Side-chain swaps in a nanobody against the DbpA/CsdA RNA-binding domain

The target was a bacterial protein containing the RNA-binding domain of the DEAD box helicases DbpA and CsdA, and the sequence used may cover only that domain.

Target sequence: MARLWMSVGEAHGVAPGDVVGCILGETGLPSGTVGVVDIRERHTFVDVAAESANAIITKLNRTTIRGQRLKVKFA

Starting nanobody (VHH, 119 residues): QVKLEESGGGLVQAGRSLRLSCAASEHDKNTIKMGWFRQAPGKERESVAVIRNYNDRTSYADSVKGRFTISRDNAKKTLYLQMNSLKPEDTAVYYCAAHFYLVDRYSSWGQGTQVTVSS

Co-folded model of the target and the binder:
Amino acid sequence: MARLWMSVGEAHGVAPGDVVGCILGETGLPSGTVGVVDIRERHTFVDVAAESANAIITKLNRTTIRGQRLKVKFA
Amino acid sequence: QVKLEESGGGLVQAGRSLRLSCAASEHDKNTIKMGWFRQAPGKERESVAVIRNYNDRTSYADSVKGRFTISRDNAKKTLYLQMNSLKPEDTAVYYCAAHFYLVDRYSSWGQGTQVTVSS
Repeated sequence: MARLWMSVGEAHGVAPGDVVGCILGETGLPSGTVGVVDIRERHTFVDVAAESANAIITKLNRTTIRGQRLKVKFA
Repeated sequence: QVKLEESGGGLVQAGRSLRLSCAASEHDKNTIKMGWFRQAPGKERESVAVIRNYNDRTSYADSVKGRFTISRDNAKKTLYLQMNSLKPEDTAVYYCAAHFYLVDRYSSWGQGTQVTVSS
């Protein structure tokens, strides 16, 4: 698994289902792609299958969660 | 566990409208999408409308597109289905359901509300 950093957290109303739903919905990858979701106050760490990490970063940098534009990178 | 309860069903003339409501017992942080499903006697349950939680993107069955609208009020923890231009073939029990990311299926279901459309 690779760990990603996302520019949203609890302060933006983001819940684990939003993070997982965004990853799976934008990429079409299977549910097993996403592991631990650790939501902090203003950012989130999420574990993803290492072979999918670059595709996830690319897709999610072009989308929003709860109206917030995302920045996503390797943690 | 989130409990779901539908309301707003009834008998209505073709061409008229109904609005269904689905009350959730609590906010569930693990829900990725919610939907409305229907089942007519002797038929399999079918998806009618779905809304994704993270961005409110919606999708509809072809048979209801342009007539039905799914929406959500997060403050009231309520999911809605606005059904316009109803047809007799829309007659069914309507269910709301929630899909959690930890399972590969809708795992919370309401008990259903009957919608009957007369010609």

Residues are numbered sequentially along each chain, not by an antibody scheme. The site was a mostly helical stretch of the target from Ala15 to Glu26, together with Ser31, Val37 and the loop from Thr64 to Arg66. Every structure and every effect on binding described here was computed, so each is a plausible guess and none is a measurement.

In the starting model, the binder met this site through Lys29 and Ile32 in CDR1, Tyr54 in CDR2, and Tyr101 and Asp104 in CDR3. Its framework Arg72 lay near the like charge of target Arg66. Each candidate was made from the best design so far and compared with it.

The first candidate was Y54V/R57Y. Binder Tyr54 lay against target Asp18, Gly21, Cys22, Glu26 and Ile65, hydrogen-bonded to Glu26, and shared a backbone hydrogen bond with Arg66. Binder Arg57 only grazed Glu26. The pair was predicted to weaken binding greatly. No reliable complex emerged, possibly because valine was too short to replace the ring, though the swaps were not separated.

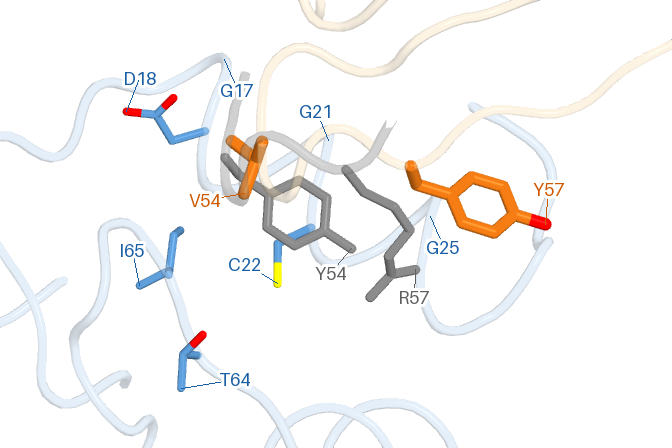
Y54V/R57Y near target Asp18, Gly21, Cys22 and Ile65, with old side chains in gray, new ones in orange and target residues in blue. Dashes in these pictures mark polar contacts in a single prediction; the text goes by what most predictions agree on, which may be fewer bonds.

T31I/Y54I replaced the same tyrosine along with binder Thr31, which brushed target Gly17. In this variant, the modelled bond with the target was far weaker than in the best design so far. The binder found no convincing placement, which suggested that hydrophobic character alone might not be enough at position 54.

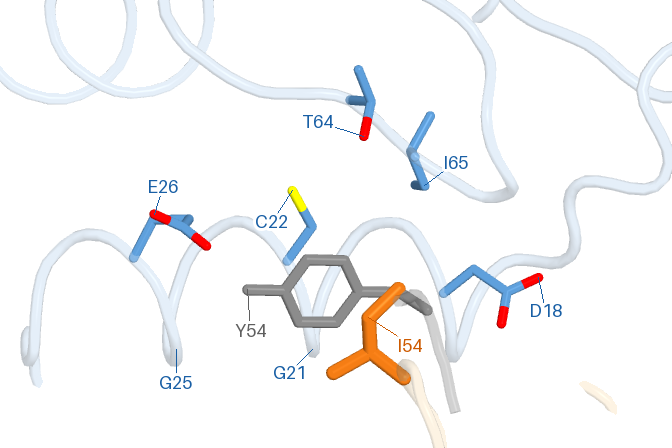
Y54I among target Asp18, Gly21, Cys22, Glu26 and Ile65.

Y54F/R57H removed the tyrosine hydroxyl and the arginine, both of which had been within reach of target Glu26. After these swaps, the binder was expected to bind more loosely. Phe54 kept the backbone bond and most of the packing, but lost all contact with Glu26, and His57 made no lasting contact. Binder Lys29 gained target Pro16. The ring probably preserved the pose, while the lost Glu26 interactions could account for the cost.

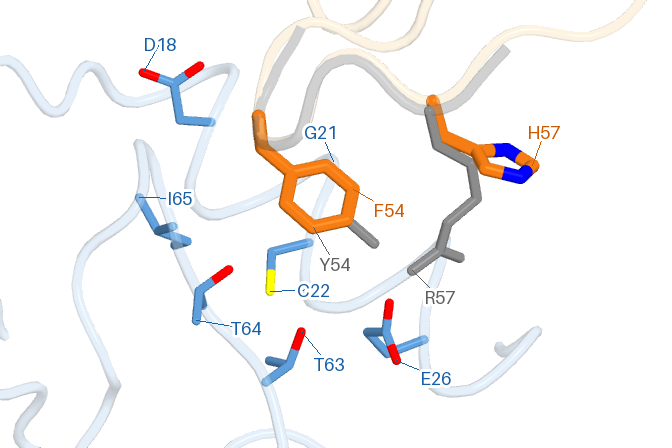
Y54F/R57H beside target Asp18, Cys22, Glu26 and Ile65.

R52G/Y54L changed binder Arg52, which lightly touched target Gly25, and again the tyrosine between helix and loop. Introducing the pair lowered computed binding sharply. The complex was too uncertain to read. Leucine lacks a flat ring and glycine may have loosened CDR2, so either could have contributed.

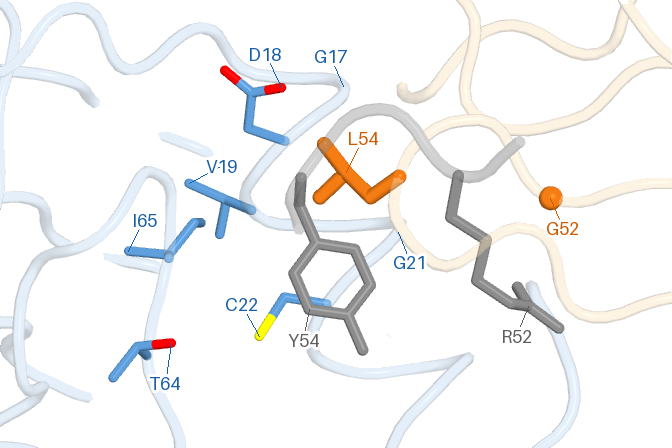
R52G/Y54L with target Asp18, Gly21, Cys22 and Ile65.

K29Y altered a CDR1 lysine that rested on target Ala15 and made a backbone hydrogen bond with Gly17. With this swap on the binder, predicted binding was down against the best design so far. Tyr29 kept both interactions, so the contacts did not explain the loss.

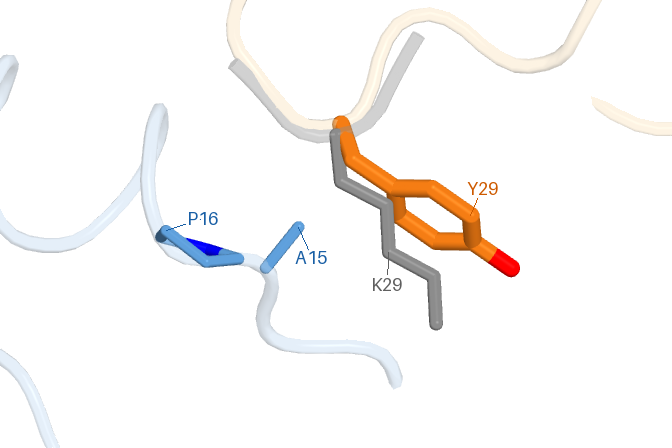
K29Y next to target Ala15 and Pro16.

Y54T/R57N put small polar residues at the CDR2 positions that had bonded to and grazed target Glu26. The mutant looked like a large step backward in the prediction. It had no dependable pose, plausibly because threonine could not cover the surface that tyrosine had.

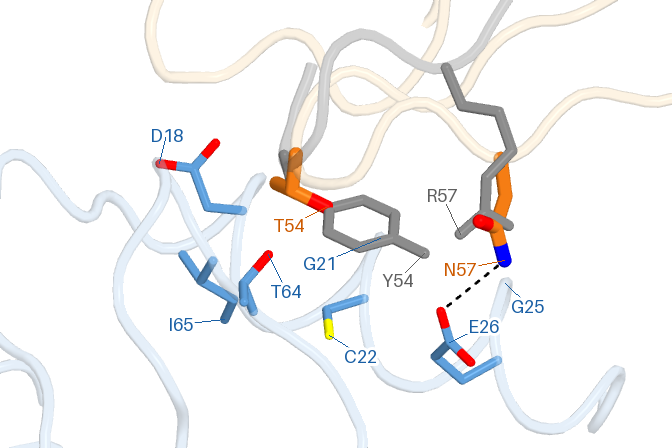
Y54T/R57N near target Asp18, Cys22, Glu26 and Ile65.

I32S/Y54F combined the phenylalanine swap with a change at binder Ile32, which covered target Gly17 and Gly21. The pair was predicted to weaken binding severely. No trustworthy pose remained, although Phe54 had allowed one in Y54F/R57H. That cast suspicion on Ser32: glycines leave a helix face open for close packing, which a small polar side chain would supply poorly.

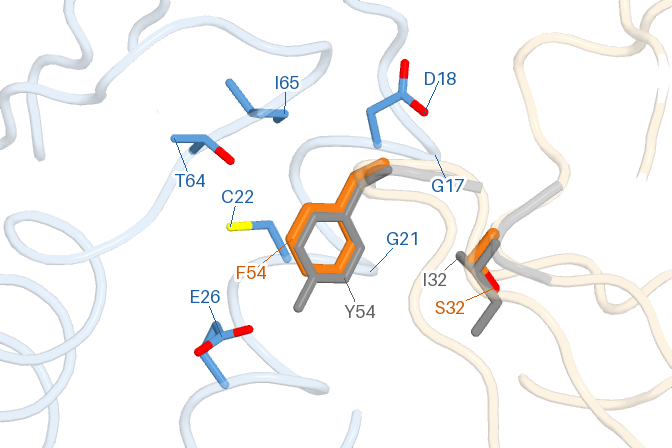
I32S/Y54F with target Gly17, Gly21, Glu26 and Ile65.

R52K/N53T changed binder Arg52, at the edge of target Gly25, and binder Asn53, which skimmed target Asp18 and Arg66. In this variant, the computed bond was much weaker than in the best design so far, still the starting nanobody. The binder could not be placed with confidence. Such light contacts did not explain this, but the original residues may have shaped the loop that presented Tyr54.

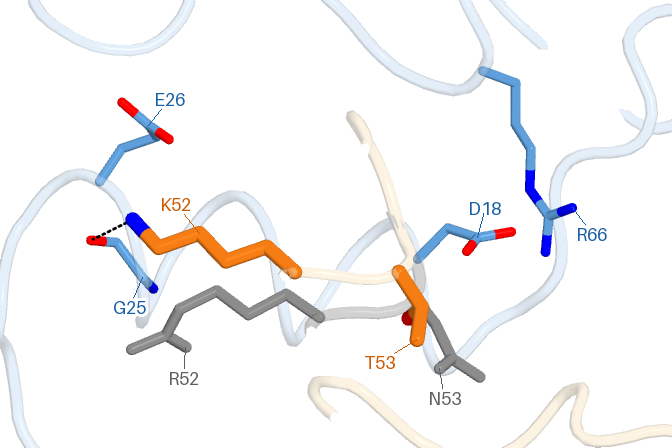
R52K/N53T beside target Asp18, Gly25, Glu26 and Arg66.

N30H/I32M changed CDR1, where Asn30 brushed target Pro16 and Gly17 and Ile32 sat over target Gly17 and Gly21. After these swaps, the binder was expected to bind more tightly, and both were carried forward. His30 made the same faint contacts, while Met32 kept the glycines and added target Val20. The longer, flexible methionine probably followed the helix surface better, although its effect was not isolated from that of His30.

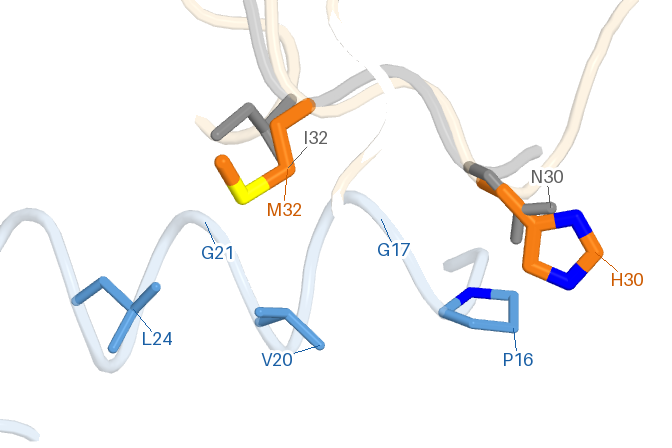
N30H/I32M against target Pro16, Gly17, Val20, Gly21 and Leu24.

Y101L/D104K changed CDR3, where Tyr101 rested on target Pro16, Gly17 and Val20 and Asp104 hydrogen-bonded to target Ser31. Introducing the pair lowered predicted binding by a wide margin. Leu101 kept Pro16 and Val20 but lost Gly17, and Lys104 found no stable partner. Reduced packing and the missing hydrogen bond may both have mattered.

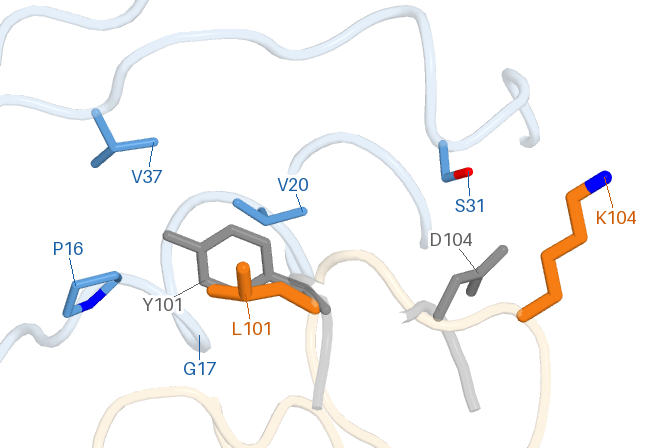
Y101L/D104K near target Pro16, Gly17, Val20 and Ser31.

Y54R on its own exchanged the ring that spanned the target helix and Ile65 for a long, positive side chain. Modelled binding was far down against the best design so far, and no credible complex formed. Although target Asp18 and Glu26 were close by, an opposite charge apparently could not substitute for the fit of tyrosine.

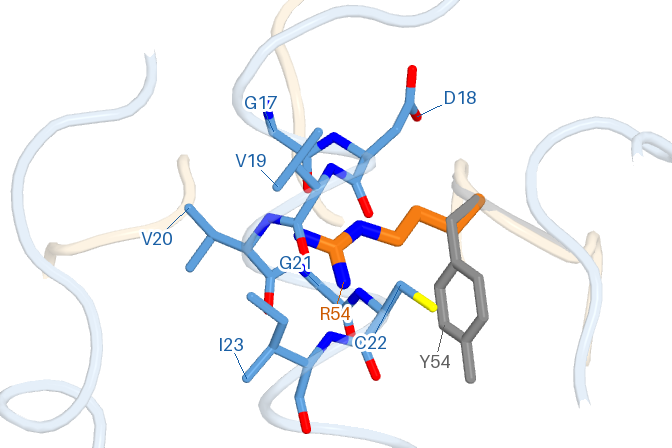
Y54R laid onto the earlier design's pose, with target residues Gly17 through Ile23.

T31Y/Y101L replaced binder Thr31, now skimming target Gly17 and Asp18, and the CDR3 tyrosine over target Pro16, Gly17 and Val20. This mutant looked like a major setback in the model. Tyr31 held no steady contact, Leu101 lost Pro16, and the pose shifted. Binder Lys29 lost its backbone bond, Met32 left target Val20, and Tyr54 traded target Ile65 for Gly25. Binder Asn55 gained a hydrogen bond to target Thr63, and binder Leu102 met target Ser31, but these evidently did not compensate. Both Leu101 candidates had now fared badly, hinting that the ring mattered there.

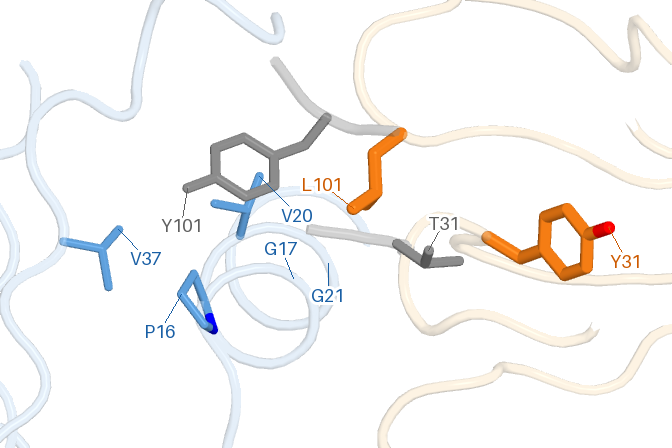
T31Y/Y101L with target Pro16, Gly17, Val20 and Gly21.

T31N/Y54K changed that same lightly engaged threonine and the tyrosine bonded to target Glu26. The pair was predicted to weaken binding greatly. The pose was unresolved, as with arginine, again suggesting that a flexible cation suited position 54 poorly.

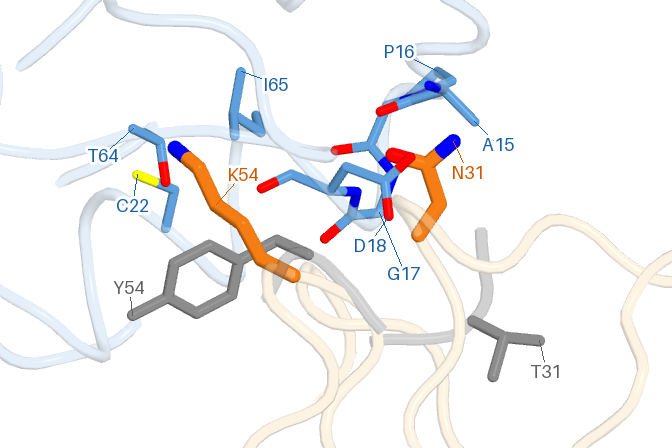
T31N/Y54K laid onto the earlier design's pose, near target Gly17, Asp18, Cys22 and Ile65.

F100D replaced a CDR3 phenylalanine that had no persistent contact with the target. In this variant, the modelled bond was stronger than in the best design so far, and Asp100 was kept alongside His30 and Met32. The aspartate did not engage the target either, so contacts did not explain the gain. An effect on the shape of the loop around binder Tyr101 was one possibility.

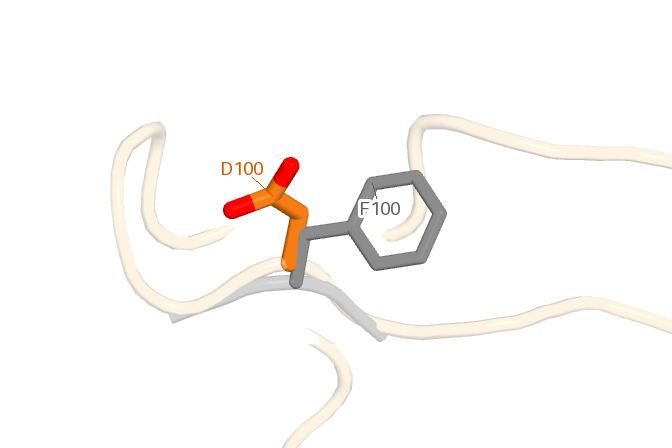
F100D, with no target residue close enough to be drawn.

Y54S cut back the side chain that had covered target Asp18, Gly21, Cys22, Glu26 and Ile65. After this swap, the binder was expected to hold more loosely. Ser54 retained only Asp18, Ile65 and the backbone bond to Arg66. Binder Arg52, however, now lay against target Gly25, hydrogen-bonded to its backbone and formed a salt bridge with Glu26, which may have cushioned the loss.

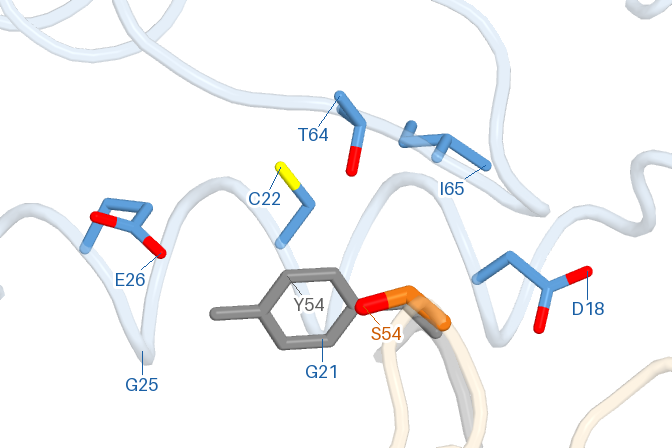
Y54S among target Asp18, Gly21, Gly25, Glu26 and Ile65.

K29W/H30R changed binder Lys29, by now against both target Ala15 and Pro16, and binder His30, which grazed Pro16 and Gly17. Introducing the pair lowered computed binding steeply. Trp29 kept Pro16 and the backbone bond but lost Ala15, and Arg30 had no regular partner. In CDR3, Tyr101 left target Pro16 and Asp104 lost its bond to target Ser31, so the bulkier CDR1 may have disturbed the neighbouring loop.

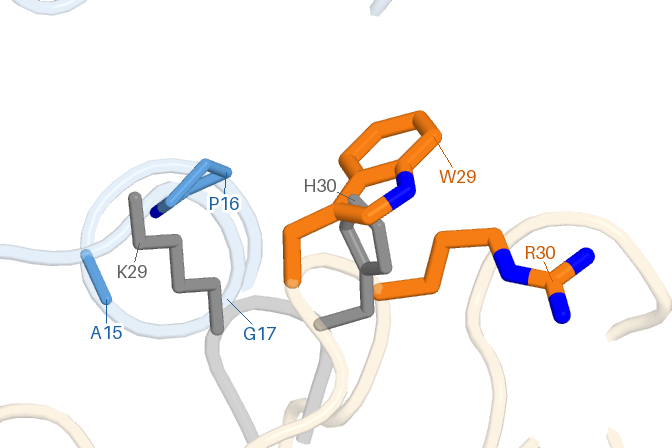
K29W/H30R beside target Ala15, Pro16 and Gly17.

Y54W/Y101H put different rings in place of the binder tyrosines, one between target Glu26 and Ile65 and the other over Pro16, Gly17 and Val20. The mutant looked like a step backward in the prediction. Trp54 kept the hydrogen bonds to Glu26 and Arg66 and reached Gly25, but no longer packed against Glu26 or Ile65. His101 lost Pro16, which binder His30 now leaned on. The rings seemed to preserve the pose with a poorer fit, though the cost could not be divided between them.

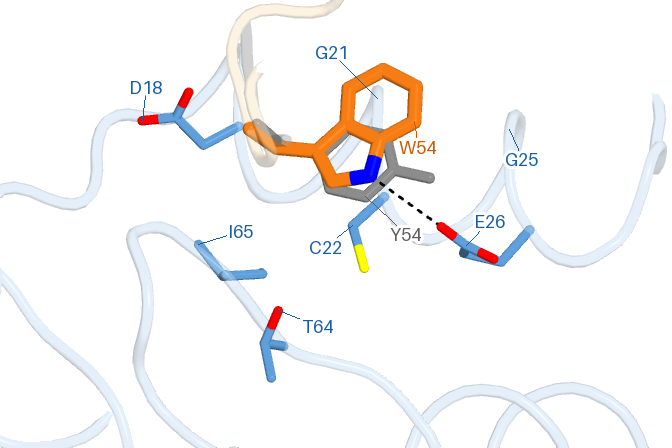
Y54W near target Asp18, Gly21, Gly25, Glu26 and Ile65.

N55D/H99F changed Asn55 in CDR2, which just reached target Glu26, and His99 in CDR3, which had no sustained target contact. With these swaps on the binder, predicted binding was up against the best design so far, and both were kept. Asp55 sat near the like charge of Glu26, normally an unfavorable arrangement, and Phe99 stayed off the target. The contacts did not explain the gain, and neither swap could be credited alone.

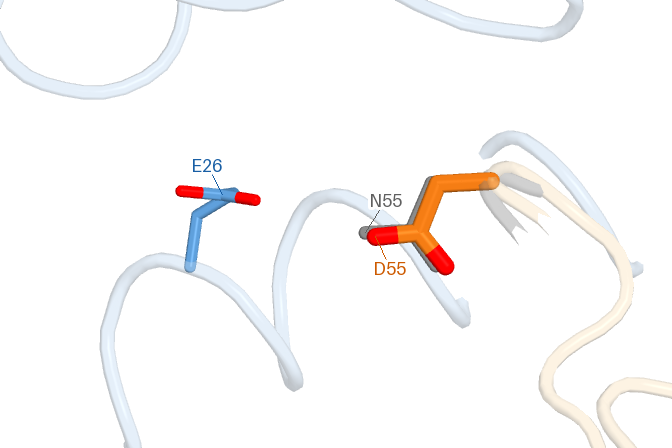
N55D next to target Glu26.

The best design overall carried N30H/I32M/N55D/H99F/F100D. It was predicted to bind far better than the start, with a confidently modelled interface in which Met32 also reached target Leu24.

Final sequence: QVKLEESGGGLVQAGRSLRLSCAASEHDKHTMKMGWFRQAPGKERESVAVIRNYDDRTSYADSVKGRFTISRDNAKKTLYLQMNSLKPEDTAVYYCAAFDYLVDRYSSWGQGTQVTVSS

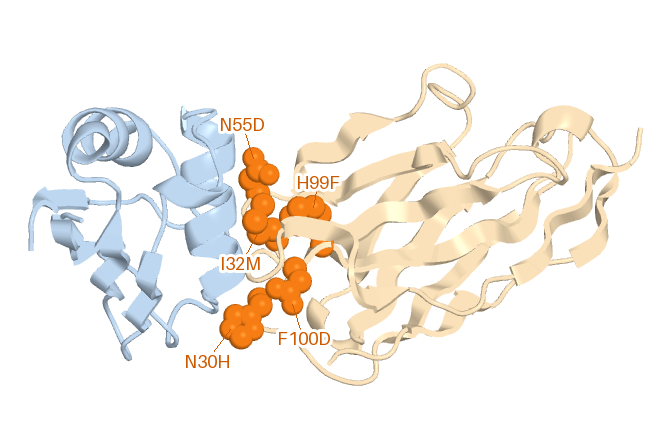
The whole final complex, with the target in pale blue, the binder in pale orange and the side chains that differ from the start as orange spheres.

For this target, the predictions favored broad side chains laid over the glycine-rich helix, with hydrogen bonds around them. At binder position 54 they favored tyrosine, whose ring spanned the helix and target Ile65 while its hydroxyl reached Glu26 and its backbone paired with Arg66. They favored methionine at 32, tested together with His30, to cover target Gly17, Val20, Gly21 and Leu24. They also favored keeping binder Lys29 against target Ala15 and Pro16 with its backbone bonded to Gly17, binder Tyr101 over Pro16, Gly17 and Val20, and binder Asp104 bonded to Ser31. Asp100 and the Asp55/Phe99 pair showed that positions outside the main contacts could also raise predicted binding.

The predictions argued against aliphatic, small polar or positive residues at binder position 54, and even candidates with other aromatic rings there fell short. They also disfavored large aromatics at 29 and, on the evidence of paired swaps, serine at 32, smaller side chains at 101, charge reversal at 104 and changes to Arg52 and Asn53.